A minibinder for 8-oxo-dGTP diphosphatase

The site on this bacterial 8-oxo-dGTP diphosphatase poses a mixed chemical problem. Aliphatic and aromatic side chains on its strands and loops lie beside a cluster of acidic and basic groups, so a binder has to cover nonpolar surface while finding partners for nearby charges. Nothing here is measured: all structures and outcomes are computed predictions.

Target sequence: MDKTAYETPKKNIFVVGAVLMRNGKIFAAQRGPGRSLAGFWEFPGGKIEEGETPQQALTRELKEELQTDVIVGDQVLLVHHDYEFGTVHLDTYFCELTGAEPTLTEHSDVRWLAPSELNDVTWAPADVPVIGRLRELLGKCKDR

Starting binder, 71 residues: SEEEVREALSFGFNLFVDLWLDGMDPEEIIEFVNSKFEEYVKSKISNEELREKARKAWKELIDPLDEVASR

Backbone model:
Amino acid sequence: MDKTAYETPKKNIFVVGAVLMRNGKIFAAQRGPGRSLAGFWEFPGGKIEEGETPQQALTRELKEELQTDVIVGDQVLLVHHDYEFGTVHLDTYFCELTGAEPTLTEHSDVRWLAPSELNDVTWAPADVPVIGRLRELLGKCKDR
Amino acid sequence: SEEEVREALSFGFNLFVDLWLDGMDPEEIIEFVNSKFEEYVKSKISNEELREKARKAWKELIDPLDEVASR
């Protein structure tokens, strides 16, 4: 009998990320000590809680993490990481800063990066596809 | 066997997600689950080559998961 075929409900993890924009620059935050990939840079975000839309989750997370307000814009990229045991969904959106200057609460450092400066930091692997998408969306405007 | 590796990964993955859904602090989750994964590997896999394969596969699985889950 093949016990590898027994059924365990697959798990889904839903996380949002923010490409936070201000004056043509992109907000990046450095993962702090004690976290996996400490020192790598990431887009801020977090768990989508029960009953939340991605937009509601981003608004809540950016208030919690950066103590600021945003307008959530268009989706940048939805990334699925499929595992045999479940799927991790990272759903990343453009966000426009409308509130106070972001305040560090969890991250080691923050930077506002021009599109030409995106390679100045080492991005967490999950965000690399988002960086590629951003280059497509933002770089084409400067191609000429 | 390769099934032993898969079973270890399933154990660790489900433990992580269950704790995350219960609202446990991500930093506490990853430390706890990594410890439990190592215990599982040492107790359930006797071949050191397979143990090392399991540890490598675990890092490849859990590091991206924790990266996203802990945001």

The binder's first helix lies against target residues K11, I13 and F85. Its third helix runs from target Y83 toward A126, and its short tail reaches the target's charged R31, E42 and D127.

With F13W+E27N+E67I+R71E in place, the binder is predicted to bind far worse. Binder R71 originally forms salt bridges with target E42 and D127, so a glutamate there plausibly meets repulsion. The variant has no reliable placement, however, and the four replacements cannot be judged separately.

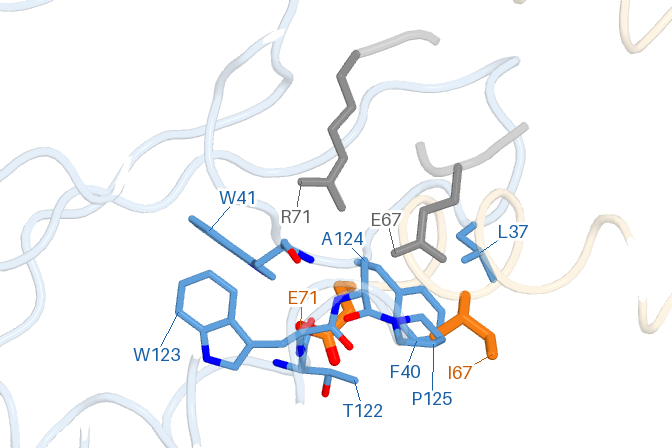
R71E and E67I overlaid on the earlier pose, with old side chains gray, new ones orange and target residues, including L37, W123 and A124, blue. In every panel, a dashed line is a polar contact in that particular model; the text counts only contacts that most of the models share.

For this binder, N14D is predicted to hinder binding severely. The first-helix asparagine only grazes target T8 and K11, and these sparse contacts do not explain why the variant loses a defined pose.

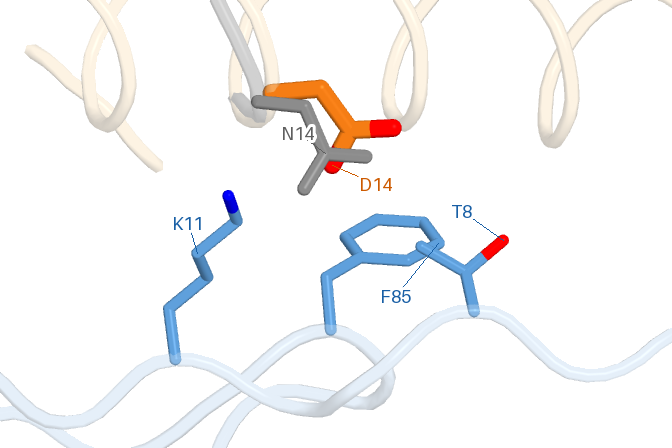
N14D overlaid on the earlier pose near target T8, K11 and F85.

The W20I variant is expected to bind much less tightly than the best design so far. Binder W20, in the first helix, covers target I13, V15 and K47 and makes a backbone hydrogen bond to K47. No dependable pose remains, perhaps because isoleucine cannot span the surface that the indole covers.

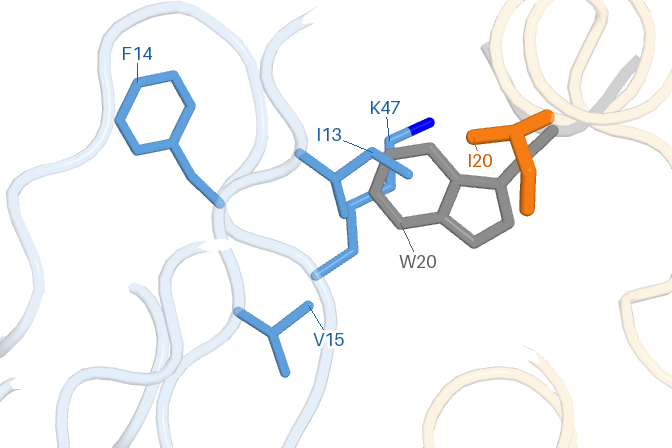
W20I superimposed on the earlier pose beside target I13, V15 and K47.

Predicted binding with R6H+S10H+E67F+R71T worsens sharply. The replacements remove the arginines that pair with target E84, E42 and D127, along with the glutamate that hydrogen-bonds to the backbone of target A126. Losing these polar anchors may explain the uncertain placement.

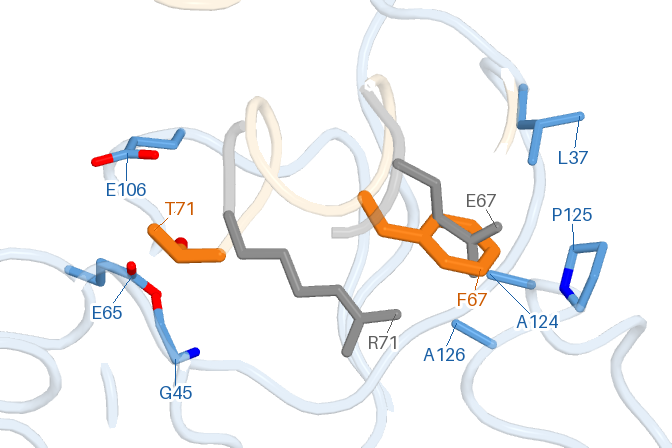
E67F and R71T overlaid on the earlier pose near target L37, G45 and A126.

R71W, compared with the best design so far, produces much looser modelled binding. Tryptophan cannot reproduce the terminal arginine's salt bridges to target E42 and D127, and the binder finds no clear position. This acidic spot appears to call for charge more than bulk.

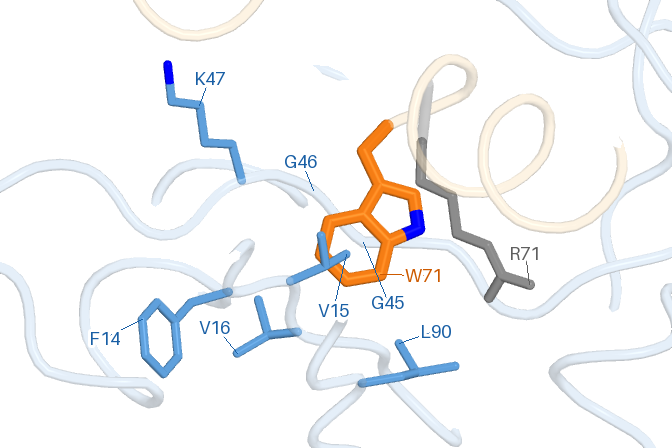
R71W superimposed on the earlier pose near target V15, G45 and K47.

With R6M+W20H+E67R+S70Q in place, the binder is expected to bind far worse. Its large ring at position 20 shrinks, while the new R67 brings positive charge near target R31, a hydrogen-bond partner of the original binder S70. Either could hurt, but no trustworthy pose is available to tell.

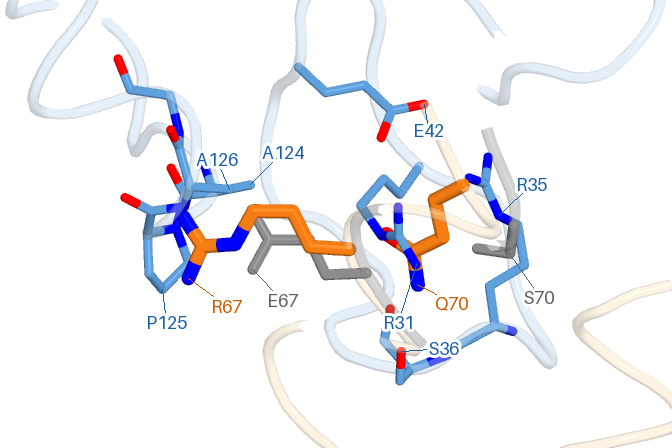
E67R and S70Q overlaid on the earlier pose near target R31, R35 and D127.

E3L+S10L+W20M+L61I greatly hinders predicted binding. Beforehand, binder E3 has no steady partner, S10 and L61 meet target F85, and W20 covers the strand surface. The variant cannot be placed reliably, and the result for W20I makes the missing indole a reasonable suspect.

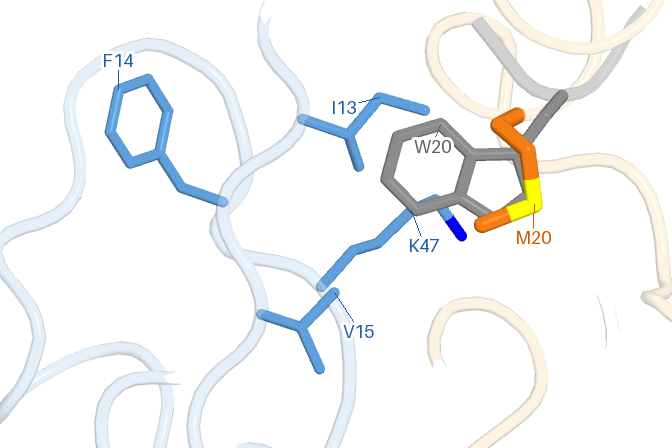
W20M with target I13, V15 and K47.

Taken alone, L61K is predicted to leave the binder much less tightly bound. The third-helix leucine rests against target Y83 and F85, and with lysine no settled pose emerges. A charged amine is probably costly to bury against these rings.

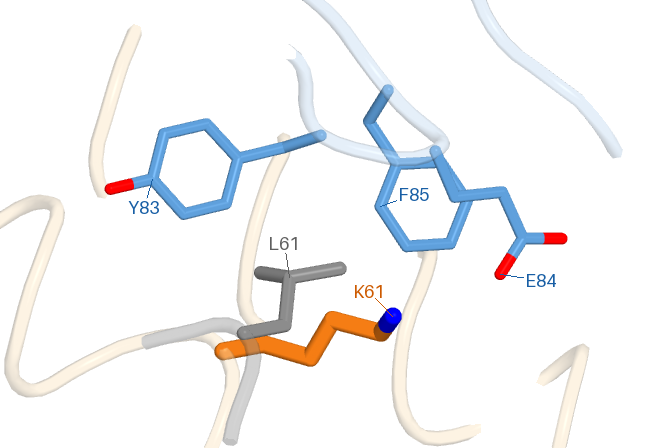
L61K with target Y83, E84 and F85.

Computed binding with D18Q worsens greatly. Binder D18, in the first helix, forms a salt bridge with target K11. Glutamine can hydrogen-bond but carries no charge, and the loss of a defined pose suggests that the ion pair matters.

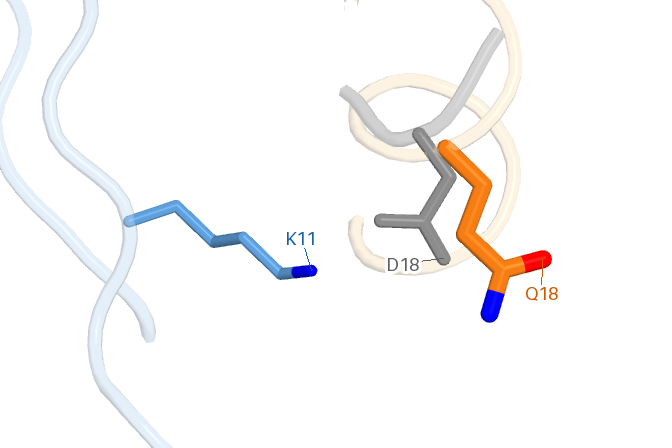
D18Q overlaid on the earlier pose beside target K11.

V68A produces far looser predicted binding. The third-helix valine fits against target V15, V88 and L90. Alanine presumably leaves this nonpolar patch underfilled, and the binder's placement becomes uncertain.

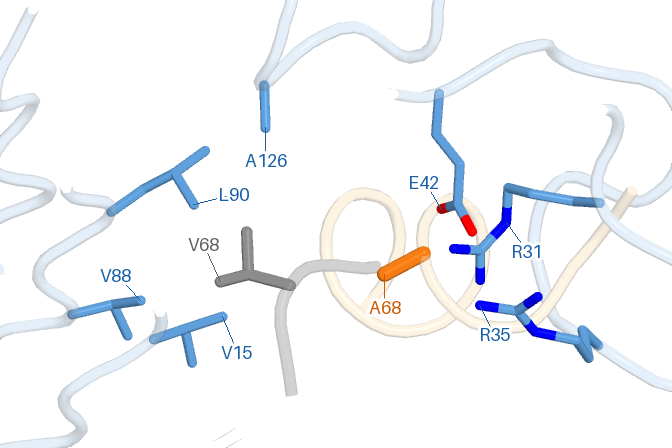
V68A superimposed on the earlier pose near target V15, V88 and L90.

With P64L in place, the binder is predicted to bind better. Proline only brushes target Y83, whereas leucine packs against target H81 and V88 and may also steady the third helix by restoring a backbone NH. Binder F13 and F16 gain contact with target I13, although F13 leaves target Y83, binder V68 leaves target L90, and binder E67 loses its backbone hydrogen bond to target R31. P64L is carried forward.

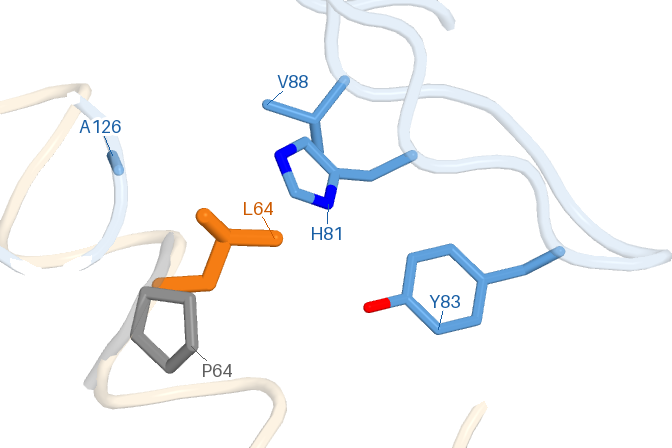
P64L with target H81, Y83 and V88.

For this binder, R6Y+D66N+V68I+S70E hinders modelled binding. Binder E70 gains a salt bridge to target R31 and hydrogen bonds to target S36, while binder N66 and I68 keep their predecessors' partners. Binder Y6, however, gives up the salt bridge to target E84. That loss, or the cost of desolvating the new glutamate, may outweigh the gains.

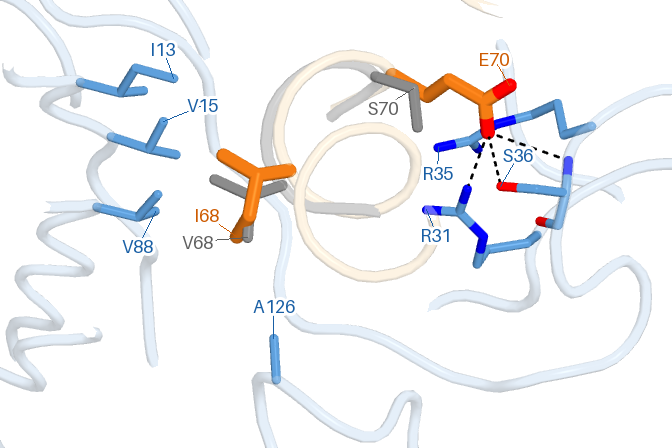
V68I and S70E with target V15, R31, S36 and V88.

The S10M variant is expected to bind about as tightly as the best design so far. Serine and methionine both lean on target F85 from the first helix, and the longer chain finds no further steady partner. Serine stays.

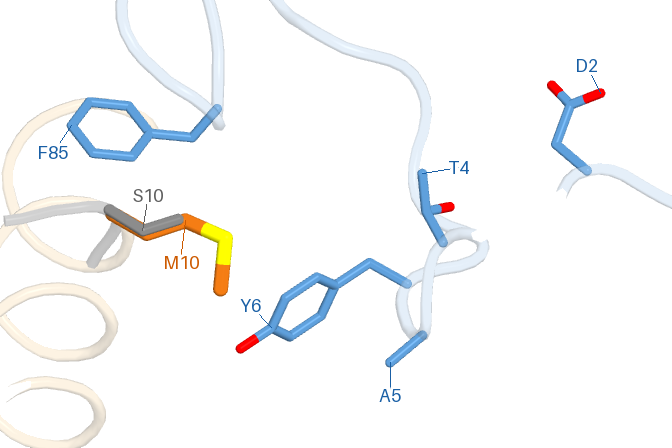
S10M with target Y6 and F85.

Predicted binding with V17A+L21D+S35A+D63V improves. Binder A17 keeps the contacts with target K11 and I13, position 21 still only skims target K47, and positions 35 and 63 have no steady target partner. Binder R6 loses its packing against target E84 but keeps the salt bridge. The contacts do not explain the gain, though alanine's preference for helices or a distant attraction between D21 and the target lysine could contribute. All four replacements are carried forward.

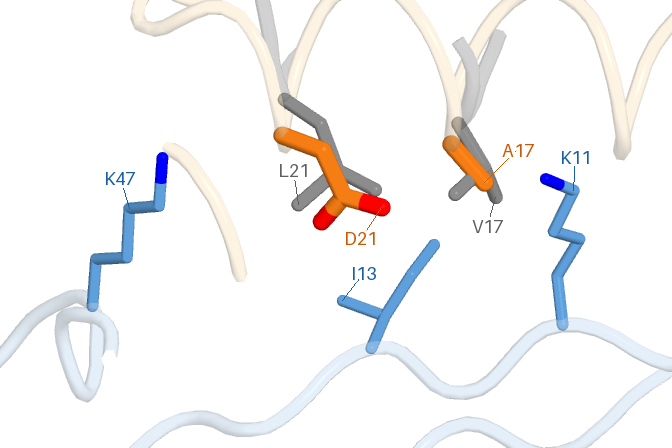
V17A and L21D with target K11, I13 and K47.

S10A, compared with the best design so far, produces roughly equivalent computed binding. Alanine touches target F85 as serine does, which suggests that the hydroxyl contributes little. The replacement is not kept.

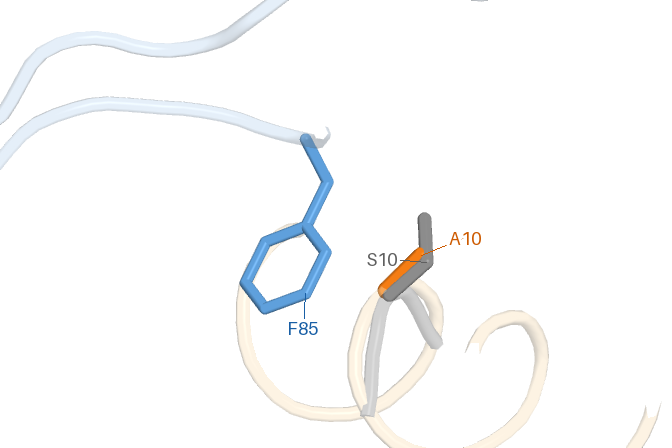
S10A with target F85.

With S10L+W20M+D21L+V68I in place, the binder is predicted to bind far worse. Binder M20 still touches target K47 but loses the backbone hydrogen bond and the packing on target I13 and V15. Binder I68 also leaves V15, meeting target V88 and A126 instead. Binder L10 stays on target F85, and L21 has no steady partner. Uncovering V15 is a plausible cost, which new contacts with target K11 and S36 do not appear to repay.

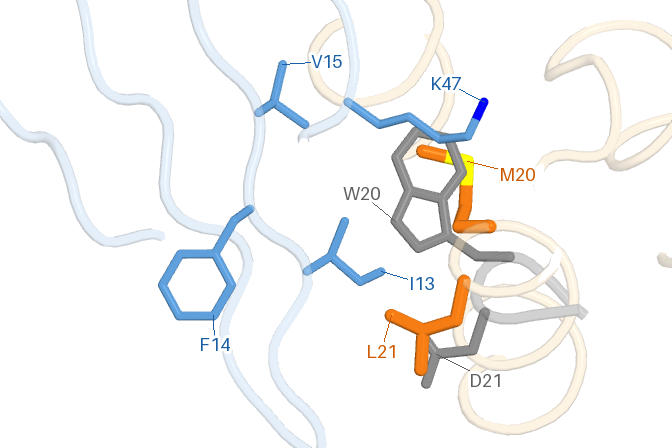
W20M and D21L with target I13, V15 and K47.

N14D+E27P+L61I+S70A is about neutral for predicted binding and is not kept. Binder I61 preserves the packing on target Y83 and F85, and P27 makes no steady contact. Binder A70 trades a hydrogen bond to target R31 for a backbone one to R35. Binder D14 now rests against target K11, so the harm from N14D in the starting design seems to depend on the surrounding sequence.

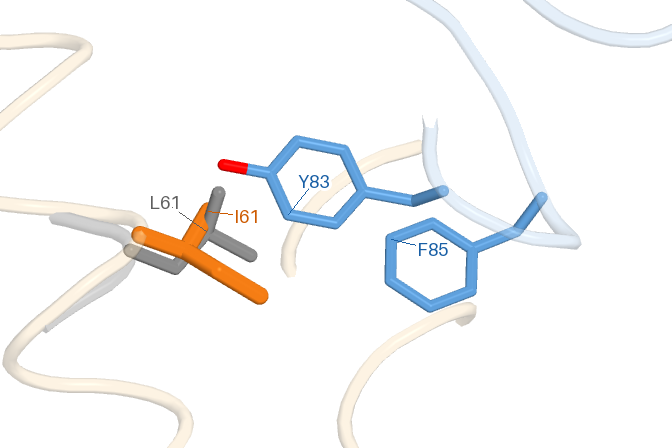
L61I with target Y83 and F85.

The F13E+N14L+E27Q+R71E variant is expected to bind much less tightly than the best design so far. One carboxylate replaces the binder ring that lies against target K11, I13, F85, G86 and V88, and another replaces the arginine paired with target D127. Both look chemically unsuitable, but the variant has no reliable pose and their shares are unknown.

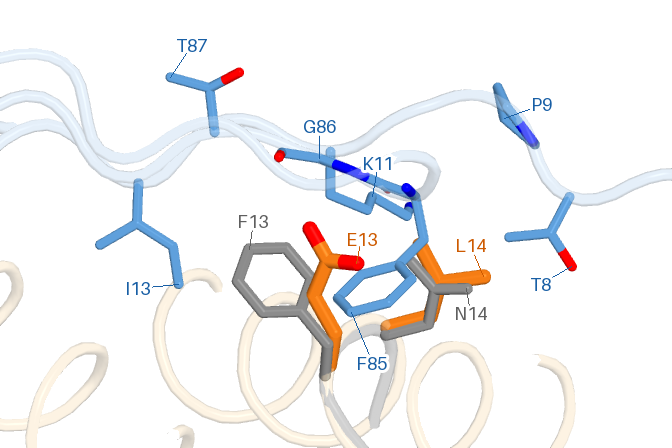
F13E and N14L overlaid on the earlier pose near target K11, I13 and F85.

The best design overall carries V17A+L21D+S35A+D63V+P64L. It has a confidently modelled interface and is predicted to bind far better than the start.

Final sequence: SEEEVREALSFGFNLFADLWDDGMDPEEIIEFVNAKFEEYVKSKISNEELREKARKAWKELIVLLDEVASR

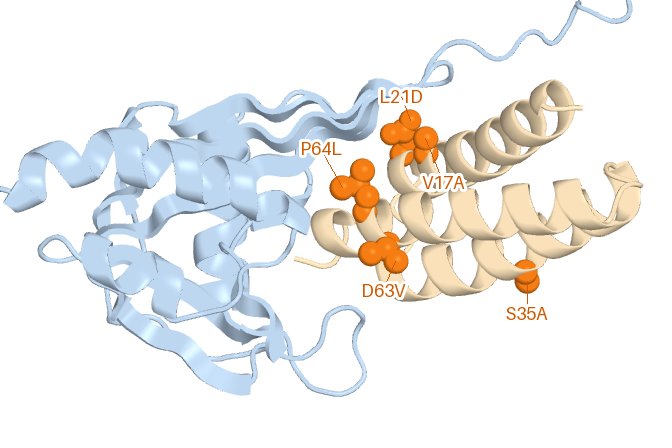
The final complex, with the target pale blue, the binder pale orange and side chains that differ from the start as orange spheres.

The predictions favor broad nonpolar coverage flanked by matched charges. Binder position 20 prefers tryptophan over target I13, V15 and K47, and position 64 prefers leucine to proline against target H81 and V88. Position 61 suits a branched nonpolar side chain beside target Y83 and F85, and position 68 suits valine on target V15. The favored charges are binder D18 opposite target K11 and binder R71 opposite target D127. Binder R6, F13 and E67 also seem worth keeping, although they are replaced only in combinations, while position 10 accepts serine, alanine or methionine. The predictions disfavor smaller side chains at binder positions 20 and 68, a lysine at 61, and loss of the matching charge at 18 or 71.